Engineer: The target is arsenate reductase from Bacteroidota: MKVYGITNCNTVKKALDWFKANHVAYEFHDFKKSGISESKLAEWSKKAGYEKLMNKQGLTWKGLEPAVKESITNEKAAFNLLQEKTSIIKRPVIEDGDFLFFGFDEAVYAKHFAKG

The starting design is a nanobody: QVQLQESGGGLVQPGGSLRLSCAASGFTVRNYLMSWVRQAPGEGREWVSSIIAKKGTTYYADSVKGRFTIARDNVKNTLYLLMDSLKSDDTAVYYCARRDSGSPDNFKRYWGQGTQVTVSS

Predicted complex (target, then binder):
């Protein structure tokens, strides 16, 4: 199971603490250290749609020039932005086989990891 | 050595009640995410309920919410599933399960042999 995010995000920390407490092993991918590939973003977008990858409620998105925000009308434009500014990506991203989930939700985790 | 043994299944009428038990050895039930899953004939395994390590928050599948209760007895090191208002759709083999932390690519799951619950009118 892979977890994507940044270590100084409260929601990411909450998820990692939950995995440790419940004995769910994970590999962590730090966006700040490693960025994110276009191929990985395309994989997530195929499952969830590119719009679900973006945190439009965060400071990085809100700080963009209006013209930049308006230019994000397709998948390719979104990927270019997300690779340049990975802090816009919703986090944590939980990837476990075919399971893909954005954020922390204990009920969703309890269901998925119970089945294995 | 980790072992789980389910018991308490049987034949009941619709509307009846059962209590399933899962005796655990080789680990402390309180320290793990513990779950009940079930498998009806010709079906895949369906998640029923979970209890979170330590704090003990409980979660239920929509199909059983309000009718089933997961509980644990830390003295007896035993997990329970209290089933009320049983329906024919609840007929299945019930397993208790623990997920092992392992590595990200090489983890183990533990479950017992299962206990049969049959709800027949």
């Amino acid at each position: 199971m892979k977890v994507y995010g940044i270590t100084n995000c409260n929601t990411v920390k909450k998820a990692l603490d939950w995995f440790k407490a419940n004995h769910v092993a994970y590999e962590f991918h730090d966006f700040k250290k490693s960025g994110i590939s276009e191929s990985k973003l395309a994989e997530w977008s195929k499952k969830a749609g590119y719009e679900k990858l973006m945190n439009k409620q965060g400071l990085t998105w809100k700080g963009l020039e209006p013209a930049v925000k308006e230019s994000i009308t397709n998948e390719k434009a979104a990927f270019n932005l997300l690779q340049e500014k990975t802090s816009i990506i919703k986090r944590p991203v939980i990837e476990d086989g075919d399971f893909l989930f954005f954020g922390f939700d204990e009920a969703v985790y309890a269901k998925h990891f119970a089945k294995g | 050595q980790v072992q789980l043994q389910e018991s308490g299944g049987g034949l009941v009428q619709p509307g009846g009640s059962l209590r399933l038990s899962c005796a655990a050895s080789g680990f402390t039930v309180r320290n793990y995410l513990m779950s009940w899953v079930r498998q009806a004939p010709g079906e895949g395994r369906e998640w029923v309920s979970s209890i979170i390590a330590k704090k003990g928050t409980t979660y239920y599948a929509d199909s059983v919410k309000g009718r089933f209760t997961i509980a644990r007895d830390n003295v007896k090191n035993t997990l329970y599933l209290l089933m009320d208002s049983l329906k024919s759709d609840d007929t299945a083999v019930y397993y208790c399960a623990r997920r092992d932390s392992g590595s990200p690519d090489n983890f183990k799951r533990y479950w017992g042999q299962g206990t049969q619950v049959t709800v027949s009118s």

How does it sit?

Analyst: With each chain numbered sequentially, the binder's CDR1 and CDR3 loops meet the target loop around H23. CDR2 spans helical target residues W18, N22, E106 and A110, while binder framework residue W47 lies against target K111 and K115. All structures and outcomes here are computed, so each verdict reflects a prediction and not an experiment.

Engineer: What does the binder variant L33→F/I52→T/S101→T do?

Analyst: Binder L33 grazes target W18, N22, A110 and A114, I52 rests on target W18 and E106, and S101 shares a backbone hydrogen bond with target H23. The variant ranks lower. It has no reliable pose, so contacts cannot explain why.

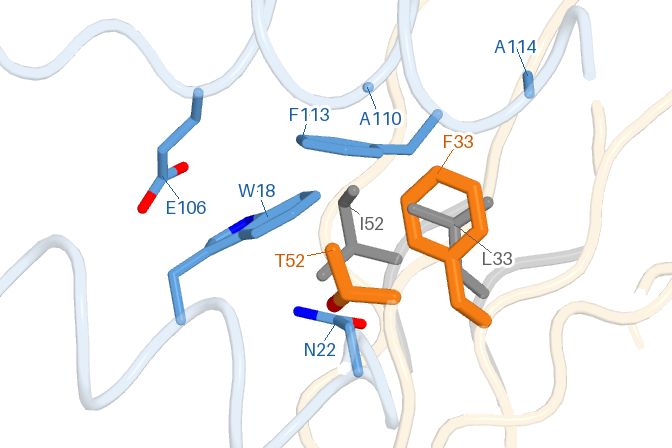
L33→F and I52→T near target W18, N22 and E106, with old side chains gray, new ones orange and target residues blue. Here and below, any dashes link polar atoms that lie close in one sampled model; the text follows the consensus of the predictions, so the two can differ.

Engineer: And Y32→G/R99→E/S101→D?

Analyst: Binder Y32 and S101 touch target H23, and R99 lies against target V24 and F113. The modelled interface deteriorates. The placement is uncertain, though losing a ring or adding negative charge could be responsible.

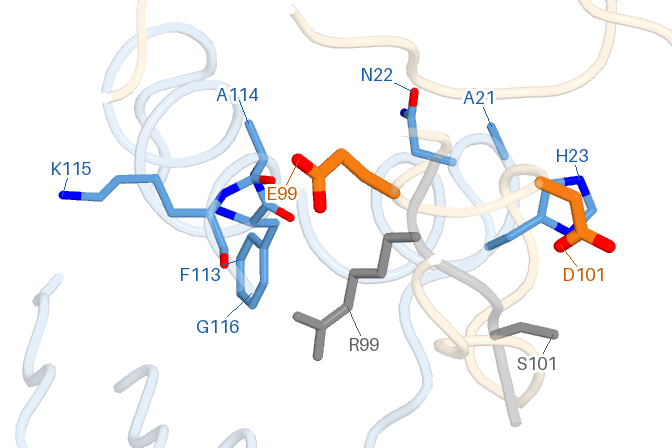
R99→E and S101→D, overlaid on the earlier pose, near target H23 and F113.

Engineer: What about S50→T/Y59→K?

Analyst: Binder S50 hydrogen-bonds to the target's A110 backbone, while Y59 bonds to target E106 and covers A107 and A110. This pair underperforms in silico. No dependable pose emerges, but flexible lysine may substitute poorly for a flat ring against a helix.

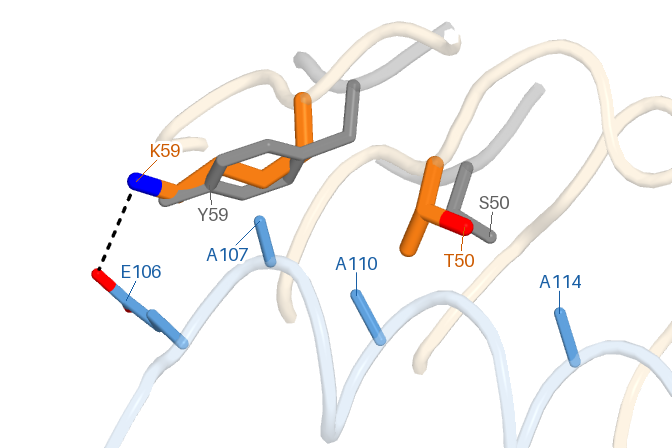
S50→T and Y59→K beside target E106, A107 and A110.

Engineer: How does N31→D/L33→A/S101→G fare?

Analyst: Binder N31 and S101 make backbone hydrogen bonds with target H23, and L33 sits loosely near target N22. The combination is predicted to be harmful, so the start remains the working design. Without a trustworthy pose, lost packing from the smaller side chains is only a guess.

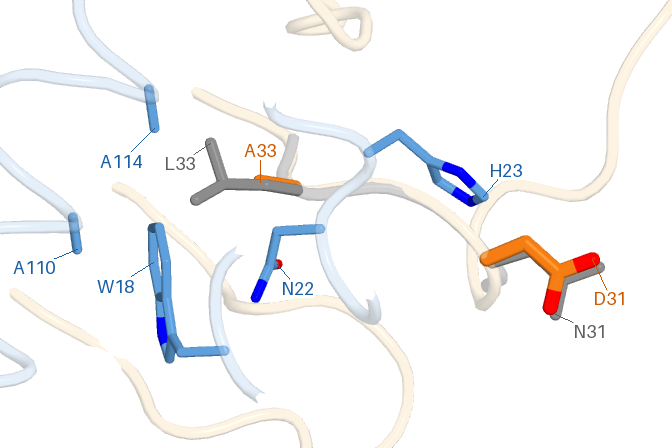
N31→D and L33→A near target W18, N22 and H23.

Engineer: What happens with R109→F?

Analyst: Binder R109, in CDR3, touches only G116, the target's last residue. The modelled interface improves, and this becomes the working design. Phenylalanine lies along target F113, A114, K115 and G116, suggesting that a broad ring fits this chain end better than arginine.

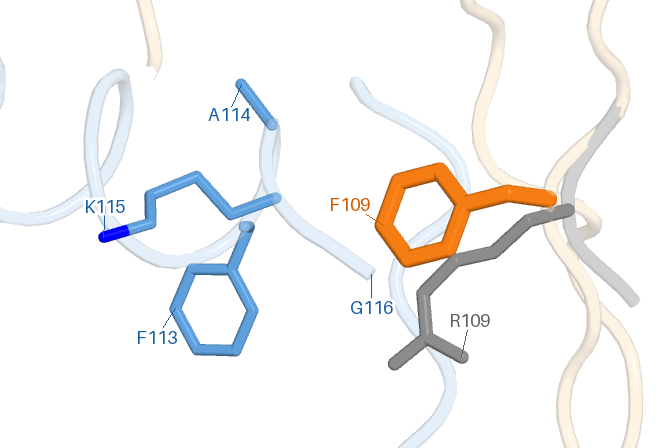
R109→F beside target F113, A114, K115 and G116.

Engineer: And N31→D/Y32→I on that background?

Analyst: Both CDR1 residues meet target H23, N31 through a backbone bond and Y32 through packing. The variant ranks far lower. It cannot be placed confidently; perhaps either replacement disturbs how CDR1 holds the histidine.

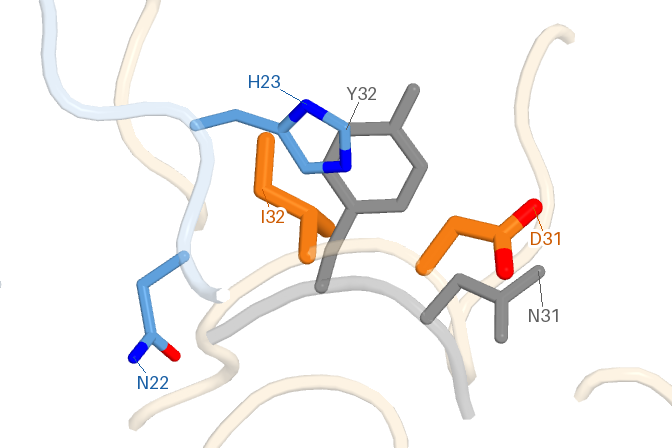
N31→D and Y32→I near target N22 and H23.

Engineer: What about L33→F/I52→T/Y59→F?

Analyst: Binder L33 now touches target N22, I52 meets target W18 and E106, and Y59 hydrogen-bonds to that glutamate. The modelled interaction gets stronger, and all three replacements carry forward. Binder F33 reaches target W18, N22, A110, F113 and A114, F59 keeps the ring packing without the bond, and T52 makes little contact. Binder S50 loses its hydrogen bond and K55 its salt bridge. Filling the space between the helices may outweigh those losses, but L33→F/I52→T also appeared in a lower-ranking variant, so context matters.

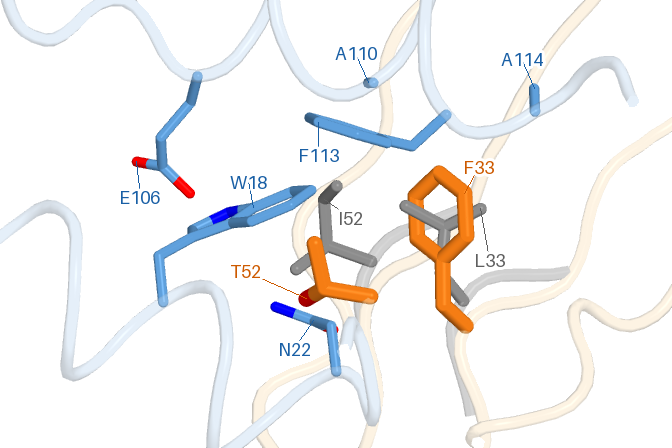
L33→F and I52→T among target W18, N22, A110 and F113.

Engineer: What does R99→M do alone?

Analyst: Binder R99 rests against target V24 and F113. The modelled interface deteriorates sharply, leaving no reliable pose. Methionine is also long, so arginine's charge or hydrogen-bonding tip probably matters.

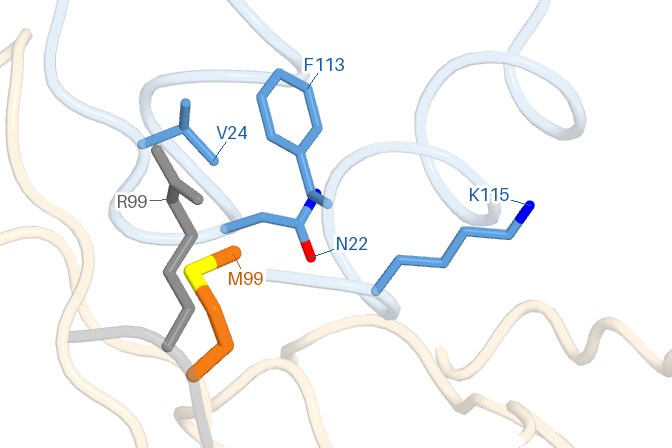
R99→M near target V24 and F113.

Engineer: And S50→W/F107→K?

Analyst: Binder S50 only brushes target A110 and A114, as F107 does target G116. The pair outperforms the working design in silico and takes its place. W50 covers target A110, K111 and A114, while K107 has no stable partner. Binder W47 gains a bond to the target's A114 backbone, and binder K55 and T57 engage target E106, though some packing elsewhere is lost. The small alanines plausibly leave room for tryptophan, but its contribution is not isolated.

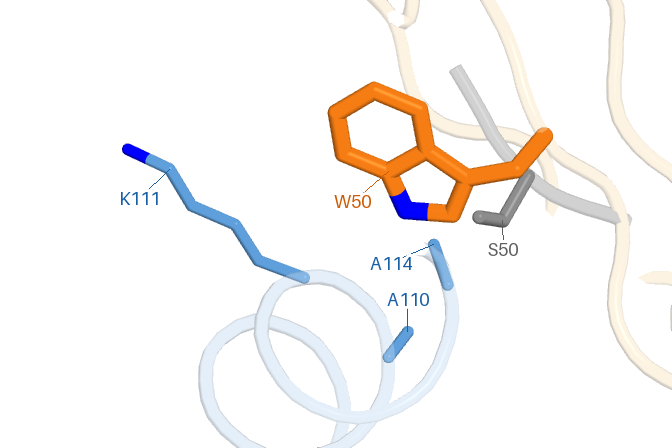
S50→W beside target A110, K111 and A114.

Engineer: How about F33→I/S35→K?

Analyst: Binder F33 contacts target W18, N22, A110 and A114, the last of which S35 just reaches. The modelled interaction gets much weaker. I33 keeps only target N22 and A114. Binder K35 bonds to the target's A114 backbone, while binder W47 loses its hold there. Reduced filling and competition from lysine are both plausible causes.

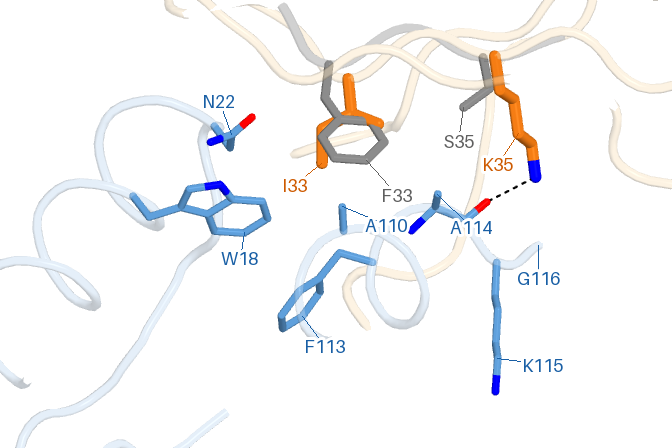
F33→I and S35→K near target W18, N22 and A114.

Engineer: What comes of W50→S/F59→Y/K107→R?

Analyst: Binder W50 and F59 cover the target helix from E106 to A114, and K107 has no lasting contact. This ranks far lower. Y59 bonds to target E106 and R107 forms a salt bridge with target D96, but S50 hardly reaches the helix. The polar gains apparently cannot replace the lost packing.

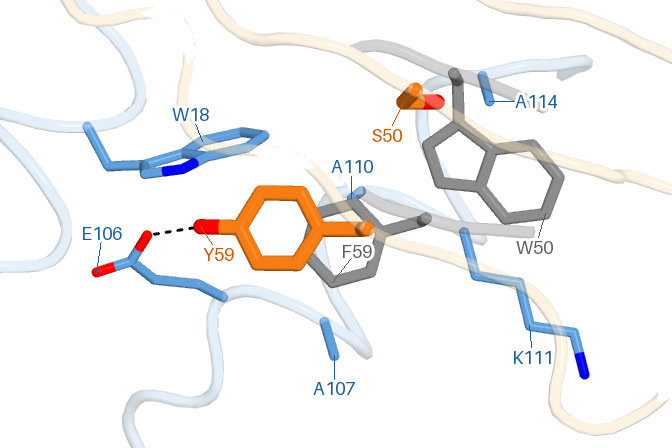
W50→S and F59→Y along target E106, A110 and A114.

Engineer: And Y32→A/W50→S/F59→Y?

Analyst: Binder Y32 leans on target H23, with W50 and F59 on that same helix. The predicted harm is large. Y59 bonds to target W18 and E106, but binder A32 loses steady contact and S50 retains very little. Removing two aromatic surfaces probably costs more than the hydroxyl returns.

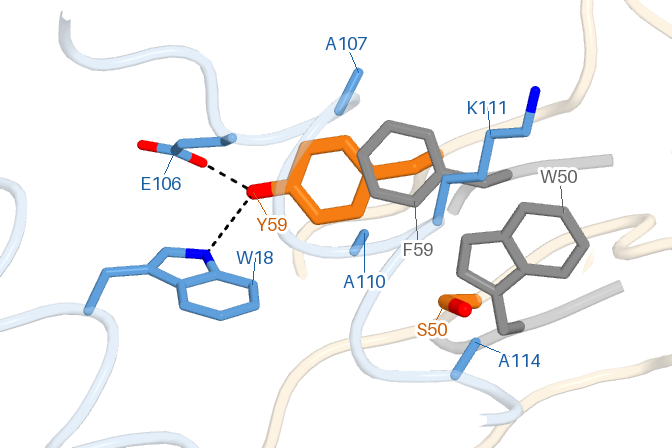
W50→S and F59→Y near target W18, E106 and A110.

Engineer: What about F33→N/K107→S?

Analyst: Binder F33 bridges the target's W18 and A110 helices, whereas K107 has no regular partner. The variant underperforms badly in silico. There is no credible pose, though a small polar asparagine would seem ill suited to that largely nonpolar space.

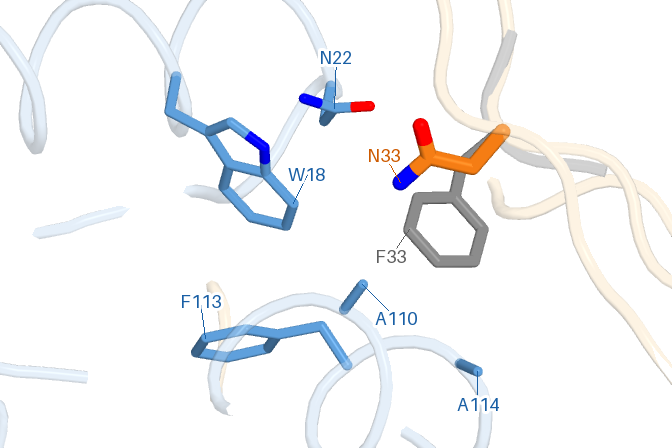
F33→N, overlaid on the earlier pose, among target W18, N22, A110 and A114.

Engineer: How does N31→E/T57→P/R99→G do?

Analyst: Binder N31 bonds to target H23, T57 to target E106, and R99 now to the target backbone at H23, F113 and G116. The modelled interface deteriorates greatly, and its geometry is uncertain. Losing arginine fits the methionine result, although proline could also distort CDR2.

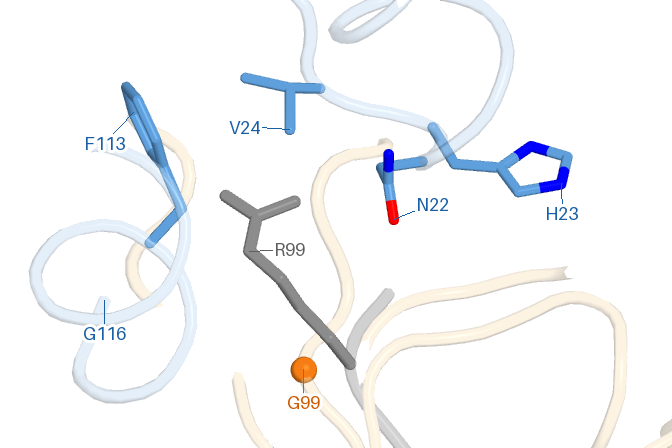
R99→G near target H23, F113 and G116.

Engineer: And T52→V?

Analyst: Binder T52 rests on target W18. The replacement is predicted to be harmless but brings no clear gain, so threonine stays. Similarly shaped valine keeps the contact, suggesting that the hydroxyl is dispensable.

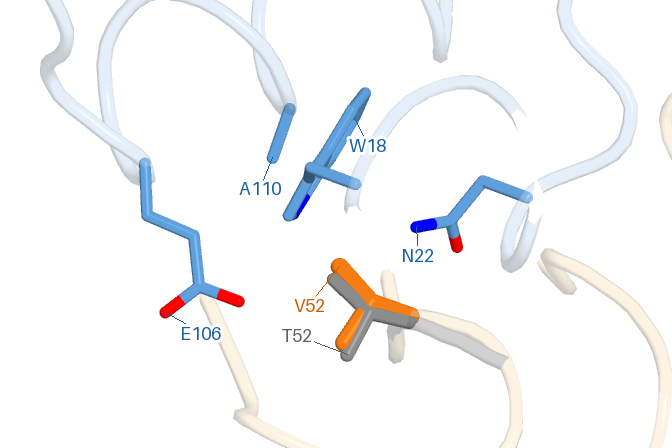
T52→V beside target W18.

Engineer: What does W50→L/T57→D/K107→H give?

Analyst: Binder W50 covers target A110, K111 and A114, T57 bonds to target E106, and K107 is unengaged. The modelled interaction gets weaker. L50 misses target K111, and D57 puts negative charge beside target E106. Repulsion and reduced coverage may outweigh binder H107's new contacts with target D96, F113 and G116.

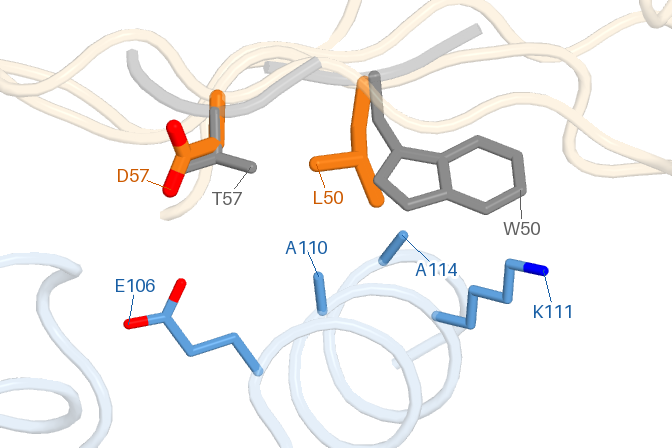
W50→L and T57→D near target E106, A110 and K111.

Engineer: What about N31→H/T57→F/K107→S?

Analyst: Binder N31 and T57 hydrogen-bond to target H23 and E106 respectively, while K107 lacks a fixed partner. The variant ranks much lower. H31 only skims target A21 and H23, F57 touches target E106 without bonding, and S107 stays free. Binder K55 also loses its salt bridge, so weakened polar anchoring is a likely cause.

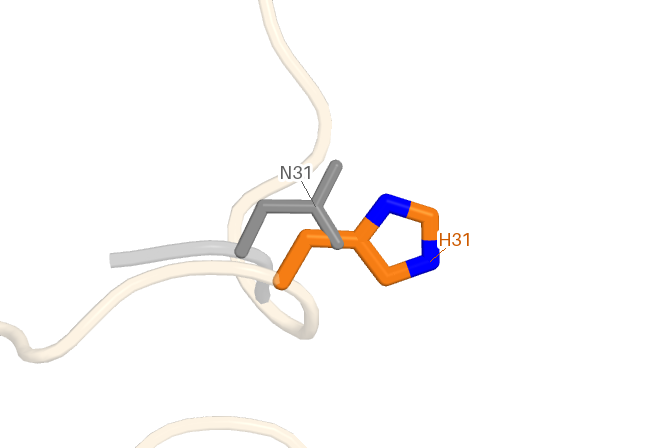
N31→H, with no target residue close enough to be drawn.

Engineer: And W50→S/F109→Y?

Analyst: Binder W50 lies on target A110, K111 and A114, and F109 on target A114, K115 and G116. The ranking is essentially unchanged, and the working design stays. Binder S50 makes scant contact, but Y109 keeps the ring packing and bonds to the target backbone at F113 and G116. Those bonds may offset the missing tryptophan.

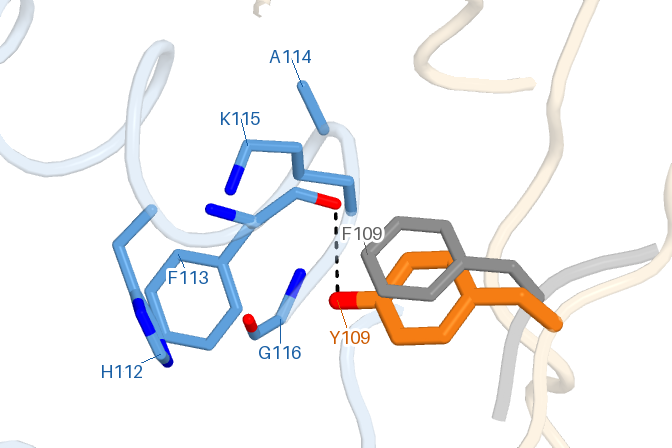
F109→Y near target F113 and G116, with the old binder overlaid on the new pose.

Engineer: Which design comes out best overall?

Analyst: The one carrying L33→F/S50→W/I52→T/Y59→F/F107→K/R109→F. It ranks far above the start, and its predicted interface is moderately confident. Its sequence is: QVQLQESGGGLVQPGGSLRLSCAASGFTVRNYFMSWVRQAPGEGREWVSWITAKKGTTFYADSVKGRFTIARDNVKNTLYLLMDSLKSDDTAVYYCARRDSGSPDNKKFYWGQGTQVTVSS

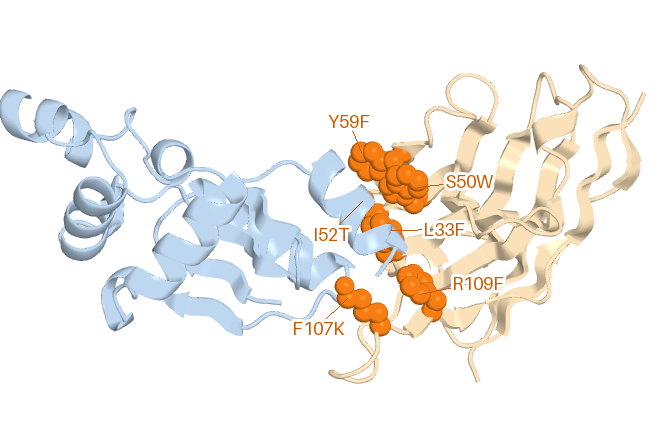
The whole final complex, with the target pale blue, the binder pale orange and side chains that differ from the start as orange spheres.

Engineer: So what does this target want from a binder?

Analyst: The predictions favor aromatic rings over its alanine-rich helix and chain end: binder F33 between the helices, W47, W50 and F59 along the last helix, and F109 at the terminus. Among these, only F109's benefit is isolated, and serine can stand in at 50 when paired with Y109. At binder position 52, threonine or valine suffices against target W18.

They also favor polar anchors around that packing: binder R99 bonding to the target backbone, K55 and T57 facing target E106, and N31, with Y32's ring alongside, holding target H23. They argue against replacing binder R99 and, less certainly because those replacements came in groups, against shrinking the rings without compensation, disturbing binder N31 and Y32, or placing an acid beside target E106.